A binder to this site on a putative nickel-responsive regulator has to cover a largely helical surface where greasy and aromatic side chains lie among acids, bases and histidines. Burying the nonpolar groups is favorable, but polar groups buried with them lose their water and need new partners. The binder here is a nanobody of 120 residues. All structures and outcomes below are computed predictions, and none comes from an assay.

Target sequence: MLKRFSISMDDRLLKKFDDFVKKRNYNSRSHAIRDLIRNAIIETEIKEGNKDIFGTITLVYDHEAKGISGKITHLQHGYLSEIRAAIHVHVDKKNCLETLIVHGKANIIKEIAERLEGIKGVKHVKFVMTKPEV

Starting nanobody: QVQLQESGGGLVQPGGSLRLSCAASGLTINNYIMSWYRQAPGKERELVATTRPSDDKTQYADSVKGRFTISRDNAKNTVSLQMNSLKPEDTAVYYCNLLSFSKRDVDDYWGQGTQVTVSS

Computed backbone of the complex, before any changes:
Amino acid sequence: MLKRFSISMDDRLLKKFDDFVKKRNYNSRSHAIRDLIRNAIIETEIKEGNKDIFGTITLVYDHEAKGISGKITHLQHGYLSEIRAAIHVHVDKKNCLETLIVHGKANIIKEIAERLEGIKGVKHVKFVMTKPEV
Amino acid sequence: QVQLQESGGGLVQPGGSLRLSCAASGLTINNYIMSWYRQAPGKERELVATTRPSDDKTQYADSVKGRFTISRDNAKNTVSLQMNSLKPEDTAVYYCNLLSFSKRDVDDYWGQGTQVTVSS
Repeated sequence: MLKRFSISMDDRLLKKFDDFVKKRNYNSRSHAIRDLIRNAIIETEIKEGNKDIFGTITLVYDHEAKGISGKITHLQHGYLSEIRAAIHVHVDKKNCLETLIVHGKANIIKEIAERLEGIKGVKHVKFVMTKPEV
Repeated sequence: QVQLQESGGGLVQPGGSLRLSCAASGLTINNYIMSWYRQAPGKERELVATTRPSDDKTQYADSVKGRFTISRDNAKNTVSLQMNSLKPEDTAVYYCNLLSFSKRDVDDYWGQGTQVTVSS
């Protein structure tokens, strides 16, 4: 069930907001406000670290680096409850691209990414966090 | 020099219990992911149990859930595996593994293994 409320706003800010609504192709002020509030709530929950989130961790590594495959595997074994899927491909003779689908507390997902980045031969780690609803 | 020494293995009857211990020297275990692996003859080494330092979450292979318990004792610098209701299929060499929490040198250490044999 939808609830309604009203907002007072300075005229100059409202003009800027209406311009934003138009530029982003929102169908209404309400649509834009809902999205802004949703994104702000998600961002706060990620910062709290104890909220359950979904995401991906993507890394590039030198698969010929000494012991790297074993270290990556052993690290992932410490996080089996959070790692829902993994896909890896050979980018070239030396490099693998691997993406982990993750679900768990935000601080643990950050921890996985940080530990992966600490393995010698891992060149780059990126992670994205999101959740289905707020 | 880092050394891991497993102990507590042996011969036990089905349904029995054993407690494995892994004593670490040359490092402090409180910041390591600590795991037990096992390898039966002709099989690949497999994860049995693991615990991590950040939230002390424990995780187990499906084949040992409810029967095995991993624990750590930071004061004794040891990790242990309590194995109850042992079955013949638990027969294997059991290995202790510690994986470091270092931003630049994530590395692991292995013990030499201890034999567990479950036989009547």

Residues are numbered sequentially along each chain, not by an antibody convention, and all mutations are in the nanobody. In the starting model, its framework residues Y37, L47 and W110 cover the target's H74 and H77. CDR1 reaches target Y79 and R115, CDR2 meets the stretch from G78 to E82 as well as E111, and CDR3 lies across K71, H74, L75, R115, G118 and I119.

The first trial, R104->T, replaces a CDR3 arginine that only grazes target G118. Predicted affinity afterwards stands about level with that of the starting design, which is retained. The threonine skims target G118 and K120, so neither side chain seems to contribute much at this edge of the site.

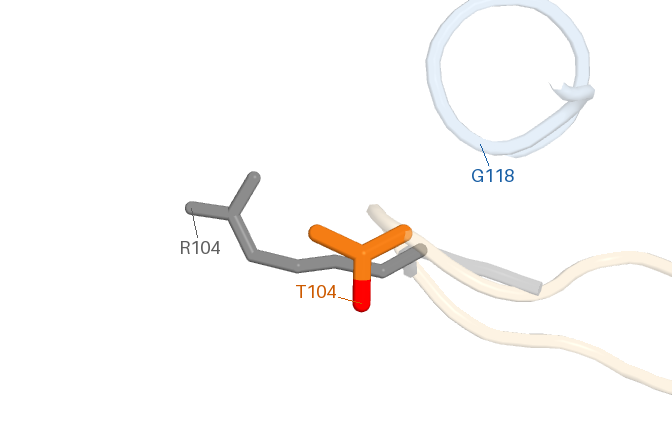
R104->T beside target G118, with the old side chain in gray, the new one in orange and the target in blue. Each close-up shows one of several predicted models, with close polar atoms joined by dashes; the discussion ignores those that don't recur across predictions.

The second trial, D108->E, lengthens a CDR3 acid that hydrogen-bonds to target H74. Versus the starting design, the variant is predicted to bind better, and it becomes the best design so far. Glutamate keeps the hydrogen bond and also packs against target K71 and H74, while the backbone of binder L99 gains a hydrogen bond to target R115. The extra methylene probably lets the side chain lie along the helix without giving up its polar partner.

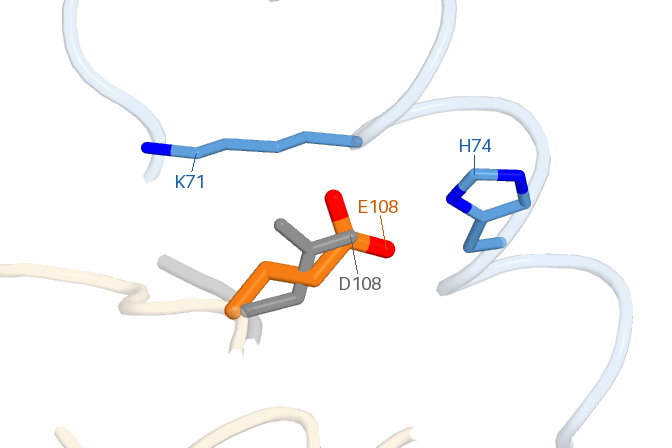
D108->E with target K71 and H74.

Next, D105->T removes a CDR3 charge that lightly touches target G118 and K120. Under this mutation the modelled interface becomes neither appreciably stronger nor weaker, and the aspartate stays. Threonine brushes only G118, which suggests that the charge and the slight contact with K120 are dispensable.

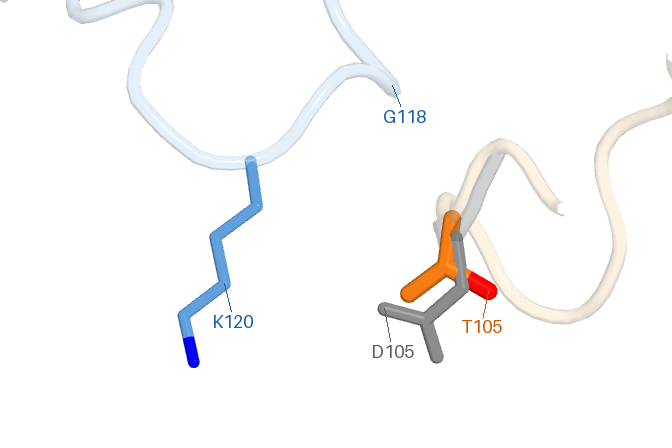
D105->T with target G118 and K120.

R104->G strips away the side chain that grazes target G118. The substitution enhances predicted affinity and is carried forward. Glycine itself still hardly meets the target, but contacts shift elsewhere. Binder L99 now packs against target H74, and binder F101 against target L75. Meanwhile target R115 loses its packing with binder I33 and its hydrogen bonds to the backbone of binder L99 and S100. Glycine's conformational freedom may let the loop settle differently, although the contacts alone do not show why the exchange is favorable.

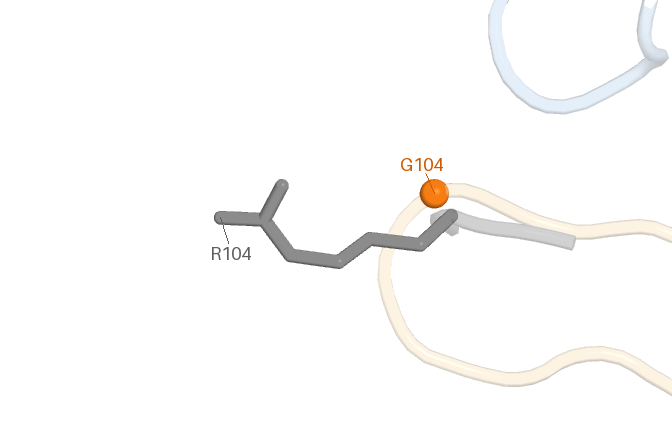
R104->G, with no target residue near enough to be drawn.

The fifth trial, R52->M, turns to CDR2, where the arginine hydrogen-bonds to the backbone of target G78, packs against Y79 and forms a salt bridge with E82. Predicted affinity falls far below that of the best design so far, and the mutation is dropped. The variant has no reliable docked arrangement from which to read contacts. Methionine is long and can pack, but it offers neither a positive charge nor hydrogen-bond donors, which probably accounts for the loss.

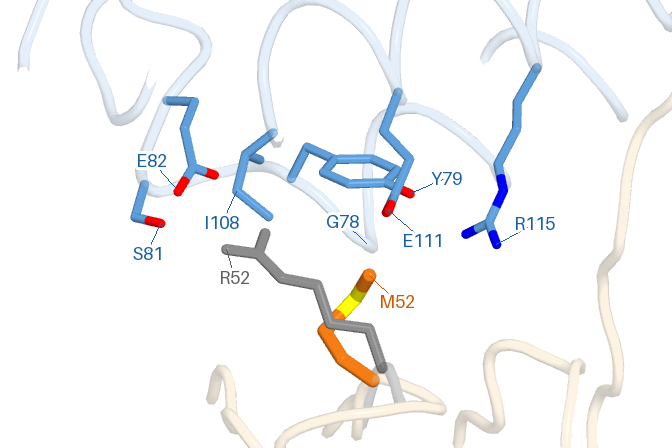
R52->M laid onto the earlier design's pose, among target G78, Y79, S81, E82, I108, E111 and R115.

R52->G removes the same side chain, with its links to target G78, Y79 and E82. Versus the best design so far, this variant is expected to bind far worse and is set aside. Again its placement on the target is uncertain. Glycine presumably forfeits the packing as well as the polar interactions.

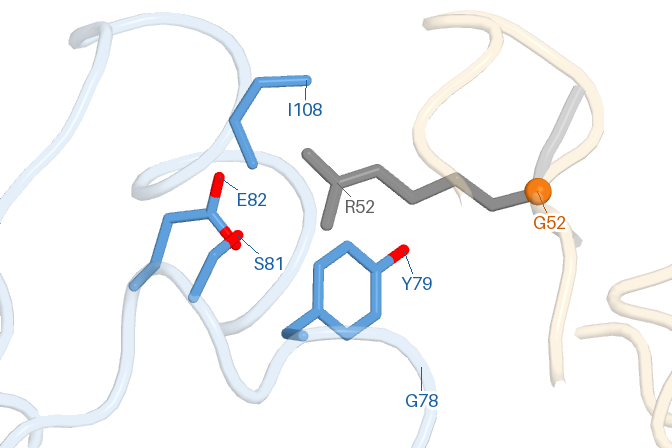
R52->G laid onto the earlier design's pose, with target G78, Y79, S81, E82 and I108.

The seventh trial combines R52->H, at that same position, with D107->Q. This CDR3 aspartate formed a salt bridge with target K71 at the start but now scarcely reaches it. Under the pair, the predicted interface becomes far weaker, and neither mutation is kept. No dependable model of the complex emerges. The two effects cannot be separated, but histidine is shorter than arginine and mostly neutral, so the result fits the other replacements at position 52.

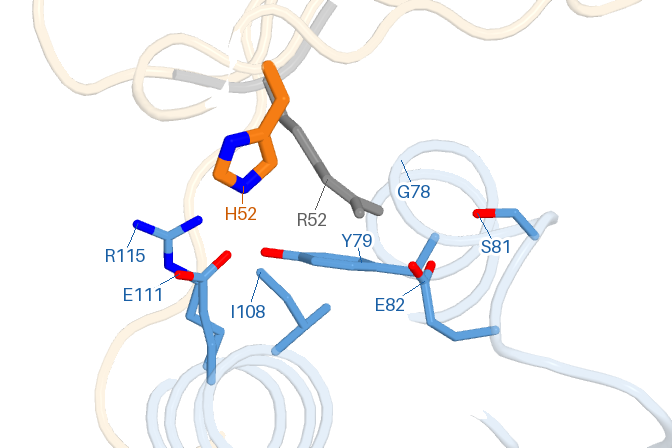
R52->H laid onto the earlier design's pose, among target G78, Y79, S81, E82, I108, E111 and R115.

F101->W enlarges a CDR3 ring that packs against target L75 and R115. The substitution sharply reduces predicted affinity, so phenylalanine remains. Tryptophan keeps the contact with R115 but loses L75. The bulkier indole probably cannot sit where the phenyl ring does, and a larger hydrophobic surface is of little use if it misses its partner.

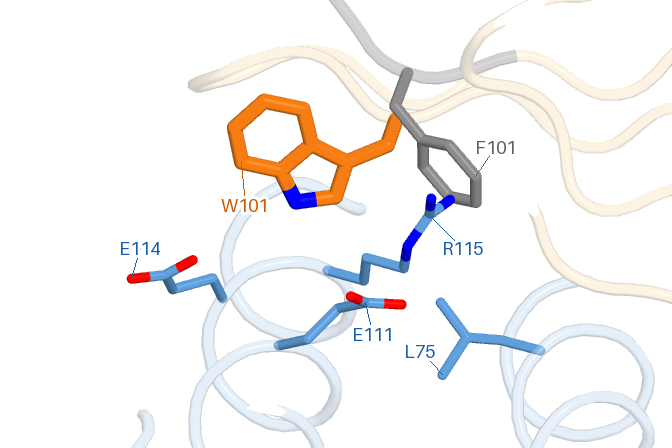
F101->W with target L75, E111, E114 and R115.

The ninth trial, D105->A, trims the aspartate at the fringe of target G118 and K120. Computed affinity stands below that of the best design so far, and alanine is not adopted. It retains only a faint contact with G118. Threonine gave up the charge and K120 as well, without a penalty, so the contacts do not explain this result. A polar side chain may simply suit the loop better.

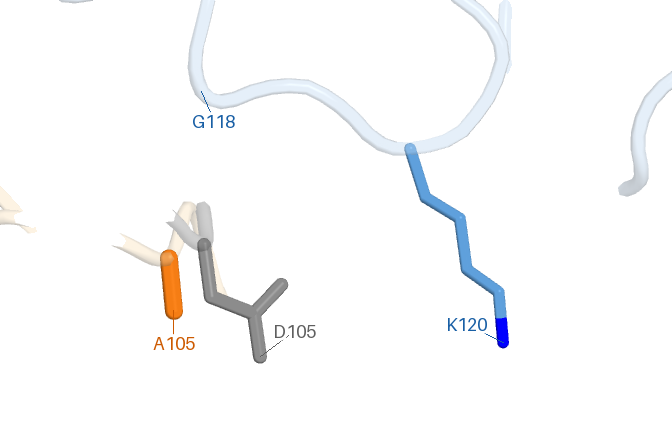
D105->A with target G118 and K120.

N31->D and Y32->N are made together in CDR1, where N31 just reaches target R115 and Y32 has no persistent contact. Versus the best design so far, the double mutant is predicted to bind better, and both mutations are carried forward. D31 is still only marginally in touch with R115, and N32 makes no lasting contact. Attraction between the new acid and the arginine is plausible, but the contacts show no clear cause, and neither mutation can be credited alone.

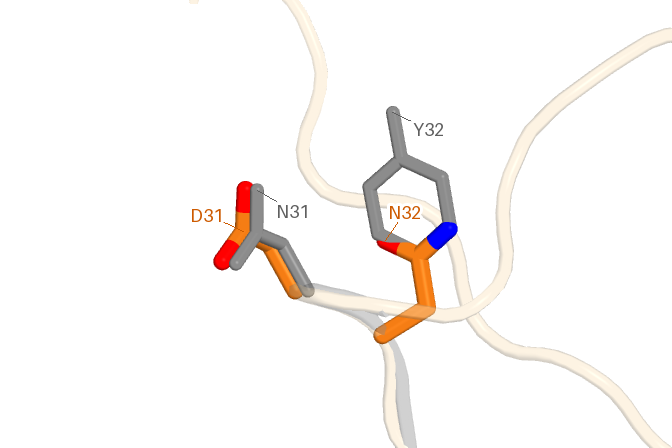
N31->D and Y32->N, with no target residue close enough to appear.

The eleventh trial pairs I29->T in CDR1 with T58->L in CDR2, neither of which holds a contact with the target. The modelled interface is about as strong as before, and the pair is not retained. Neither new side chain engages the target. Elsewhere, binder D31 gains a salt bridge with target R115 and binder I33 packs against target G78, while binder V106 loses its backbone hydrogen bond to target G118. These changes may roughly cancel.

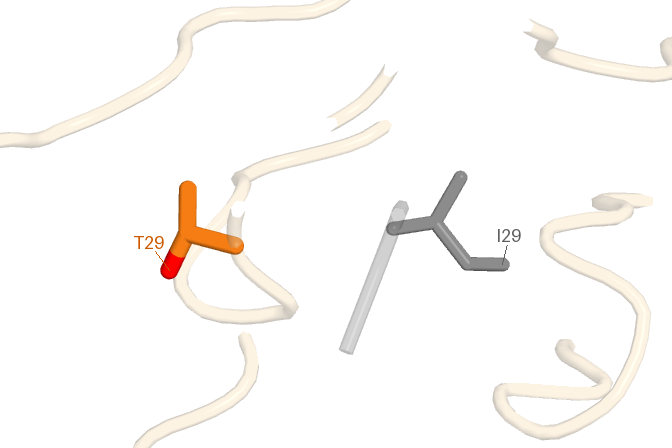
I29->T, with the old binder laid onto the new pose and no target residue within drawing range.

G104->R restores the original arginine where glycine skirts target G118. The substitution is roughly neutral for predicted affinity, and glycine stays. The arginine also only grazes G118. Binder D105 gains a salt bridge with target K71 and a hydrogen bond to the backbone of K120, while binder V106 loses both its packing and its backbone bond with target G118. Glycine's earlier advantage does not reappear here, so it may depend on the rest of the sequence.

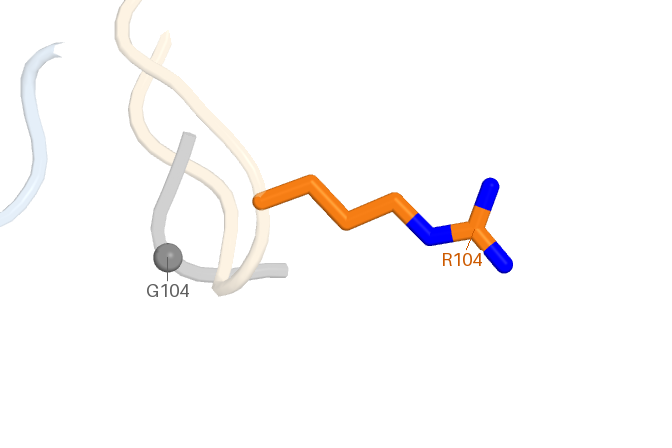
G104->R, with the old binder laid onto the new pose and no target residue near enough to show.

D105->T is then tried in the new background, where the aspartate brushes only target G118. Predicted affinity stands about level with that of the best design so far, which is unchanged. Threonine makes the same slight contact, again suggesting that this position needs no charge.

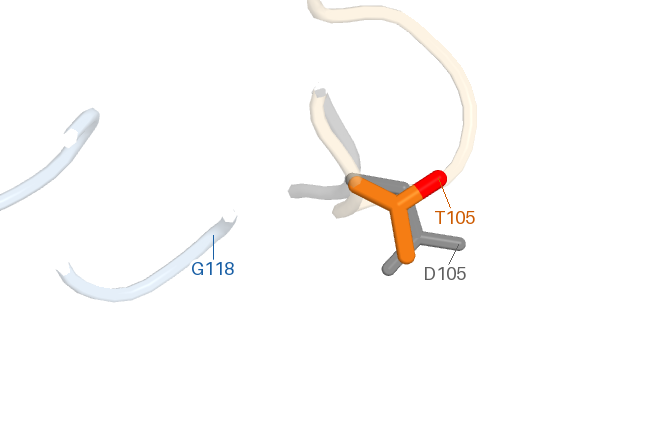
D105->T beside target G118.

K103->R exchanges one base for another at a CDR3 position with no stable target contact. The variant is expected to bind about equally well, and lysine is kept. Arginine finds no partner either, so the swap probably just preserves an exposed charge.

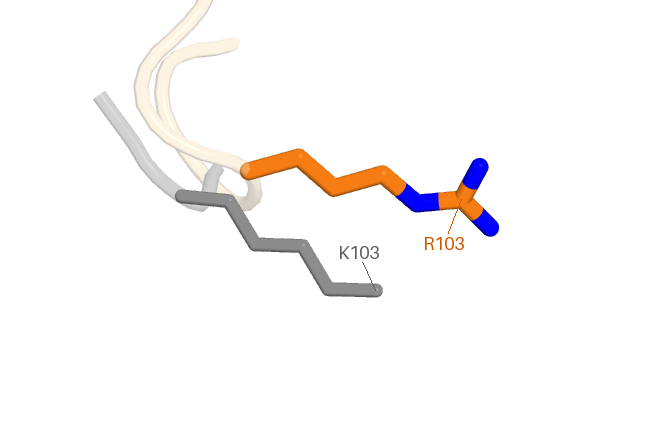
K103->R, with no target residue close enough to be drawn.

L99->E and V106->E together put acids into CDR3. L99 packs against target H74 and L75. V106 packs against target G118 and I119, and its backbone hydrogen-bonds to K71 and to the backbone of G118. Under these mutations the predicted interface becomes far weaker, and both are discarded. The variant cannot be placed on the target with confidence. Burying carboxylates against nonpolar surface is the likely cost, though either mutation could be responsible.

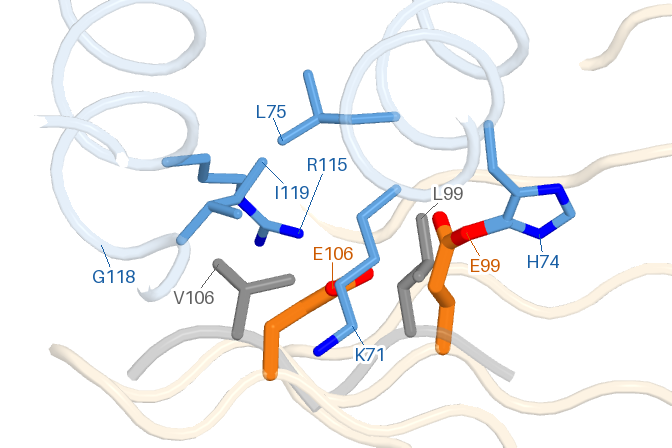
L99->E and V106->E with target K71, H74, L75, R115, G118 and I119.

S102->G removes a CDR3 side chain that has no sustained contact with the target. The substitution is essentially neutral for predicted affinity and is not carried forward. Glycine makes no steady contact either, and any added flexibility seems to matter little here.

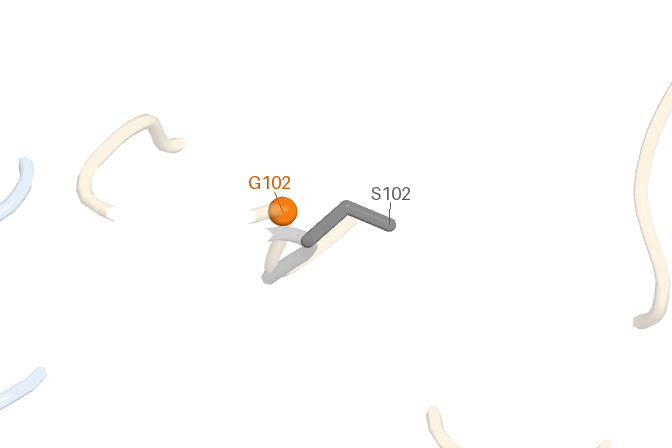
S102->G, with no target residue within drawing range.

The best design overall comes from the tenth trial and carries N31->D, Y32->N, R104->G and D108->E. It is predicted to bind far better than the starting nanobody, and its interface is modelled with confidence.

Final nanobody: QVQLQESGGGLVQPGGSLRLSCAASGLTINDNIMSWYRQAPGKERELVATTRPSDDKTQYADSVKGRFTISRDNAKNTVSLQMNSLKPEDTAVYYCNLLSFSKGDVDEYWGQGTQVTVSS

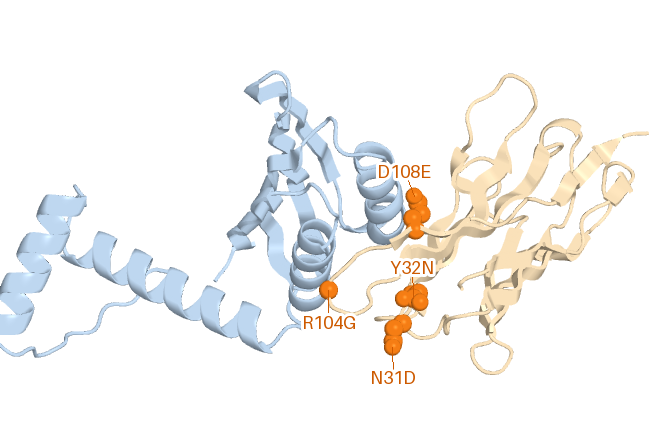
The final complex, with the target in pale blue, the binder in pale orange and the side chains that differ from the start as orange spheres.

The predictions favor a binder that keeps arginine at position 52, where it can serve target G78, Y79 and E82 at once. In CDR3 they favor phenylalanine at 101 against target L75 and R115, nonpolar side chains at 99 and 106 against H74, L75, G118 and I119, and glutamate over aspartate at 108 beside K71 and H74. The modelled interface also rests on positions that were never varied. Binder Y37, L47 and W110 cover the target histidines, I33 packs against Y79, S54 hydrogen-bonds to E111, and Q59 bonds to the backbone at G78, L80 and S81. Binder D55 remains close to the like charge of target E82, a possible liability that is untested.

At the margins, the predictions favor D31 and N32 as a pair and, in one background only, glycine at 104, while tolerating the mutations tried at 102 and 103. They argue against losing the arginine at 52, enlarging 101 to tryptophan, placing acids at 99 and 106 together, and trimming 105 to alanine.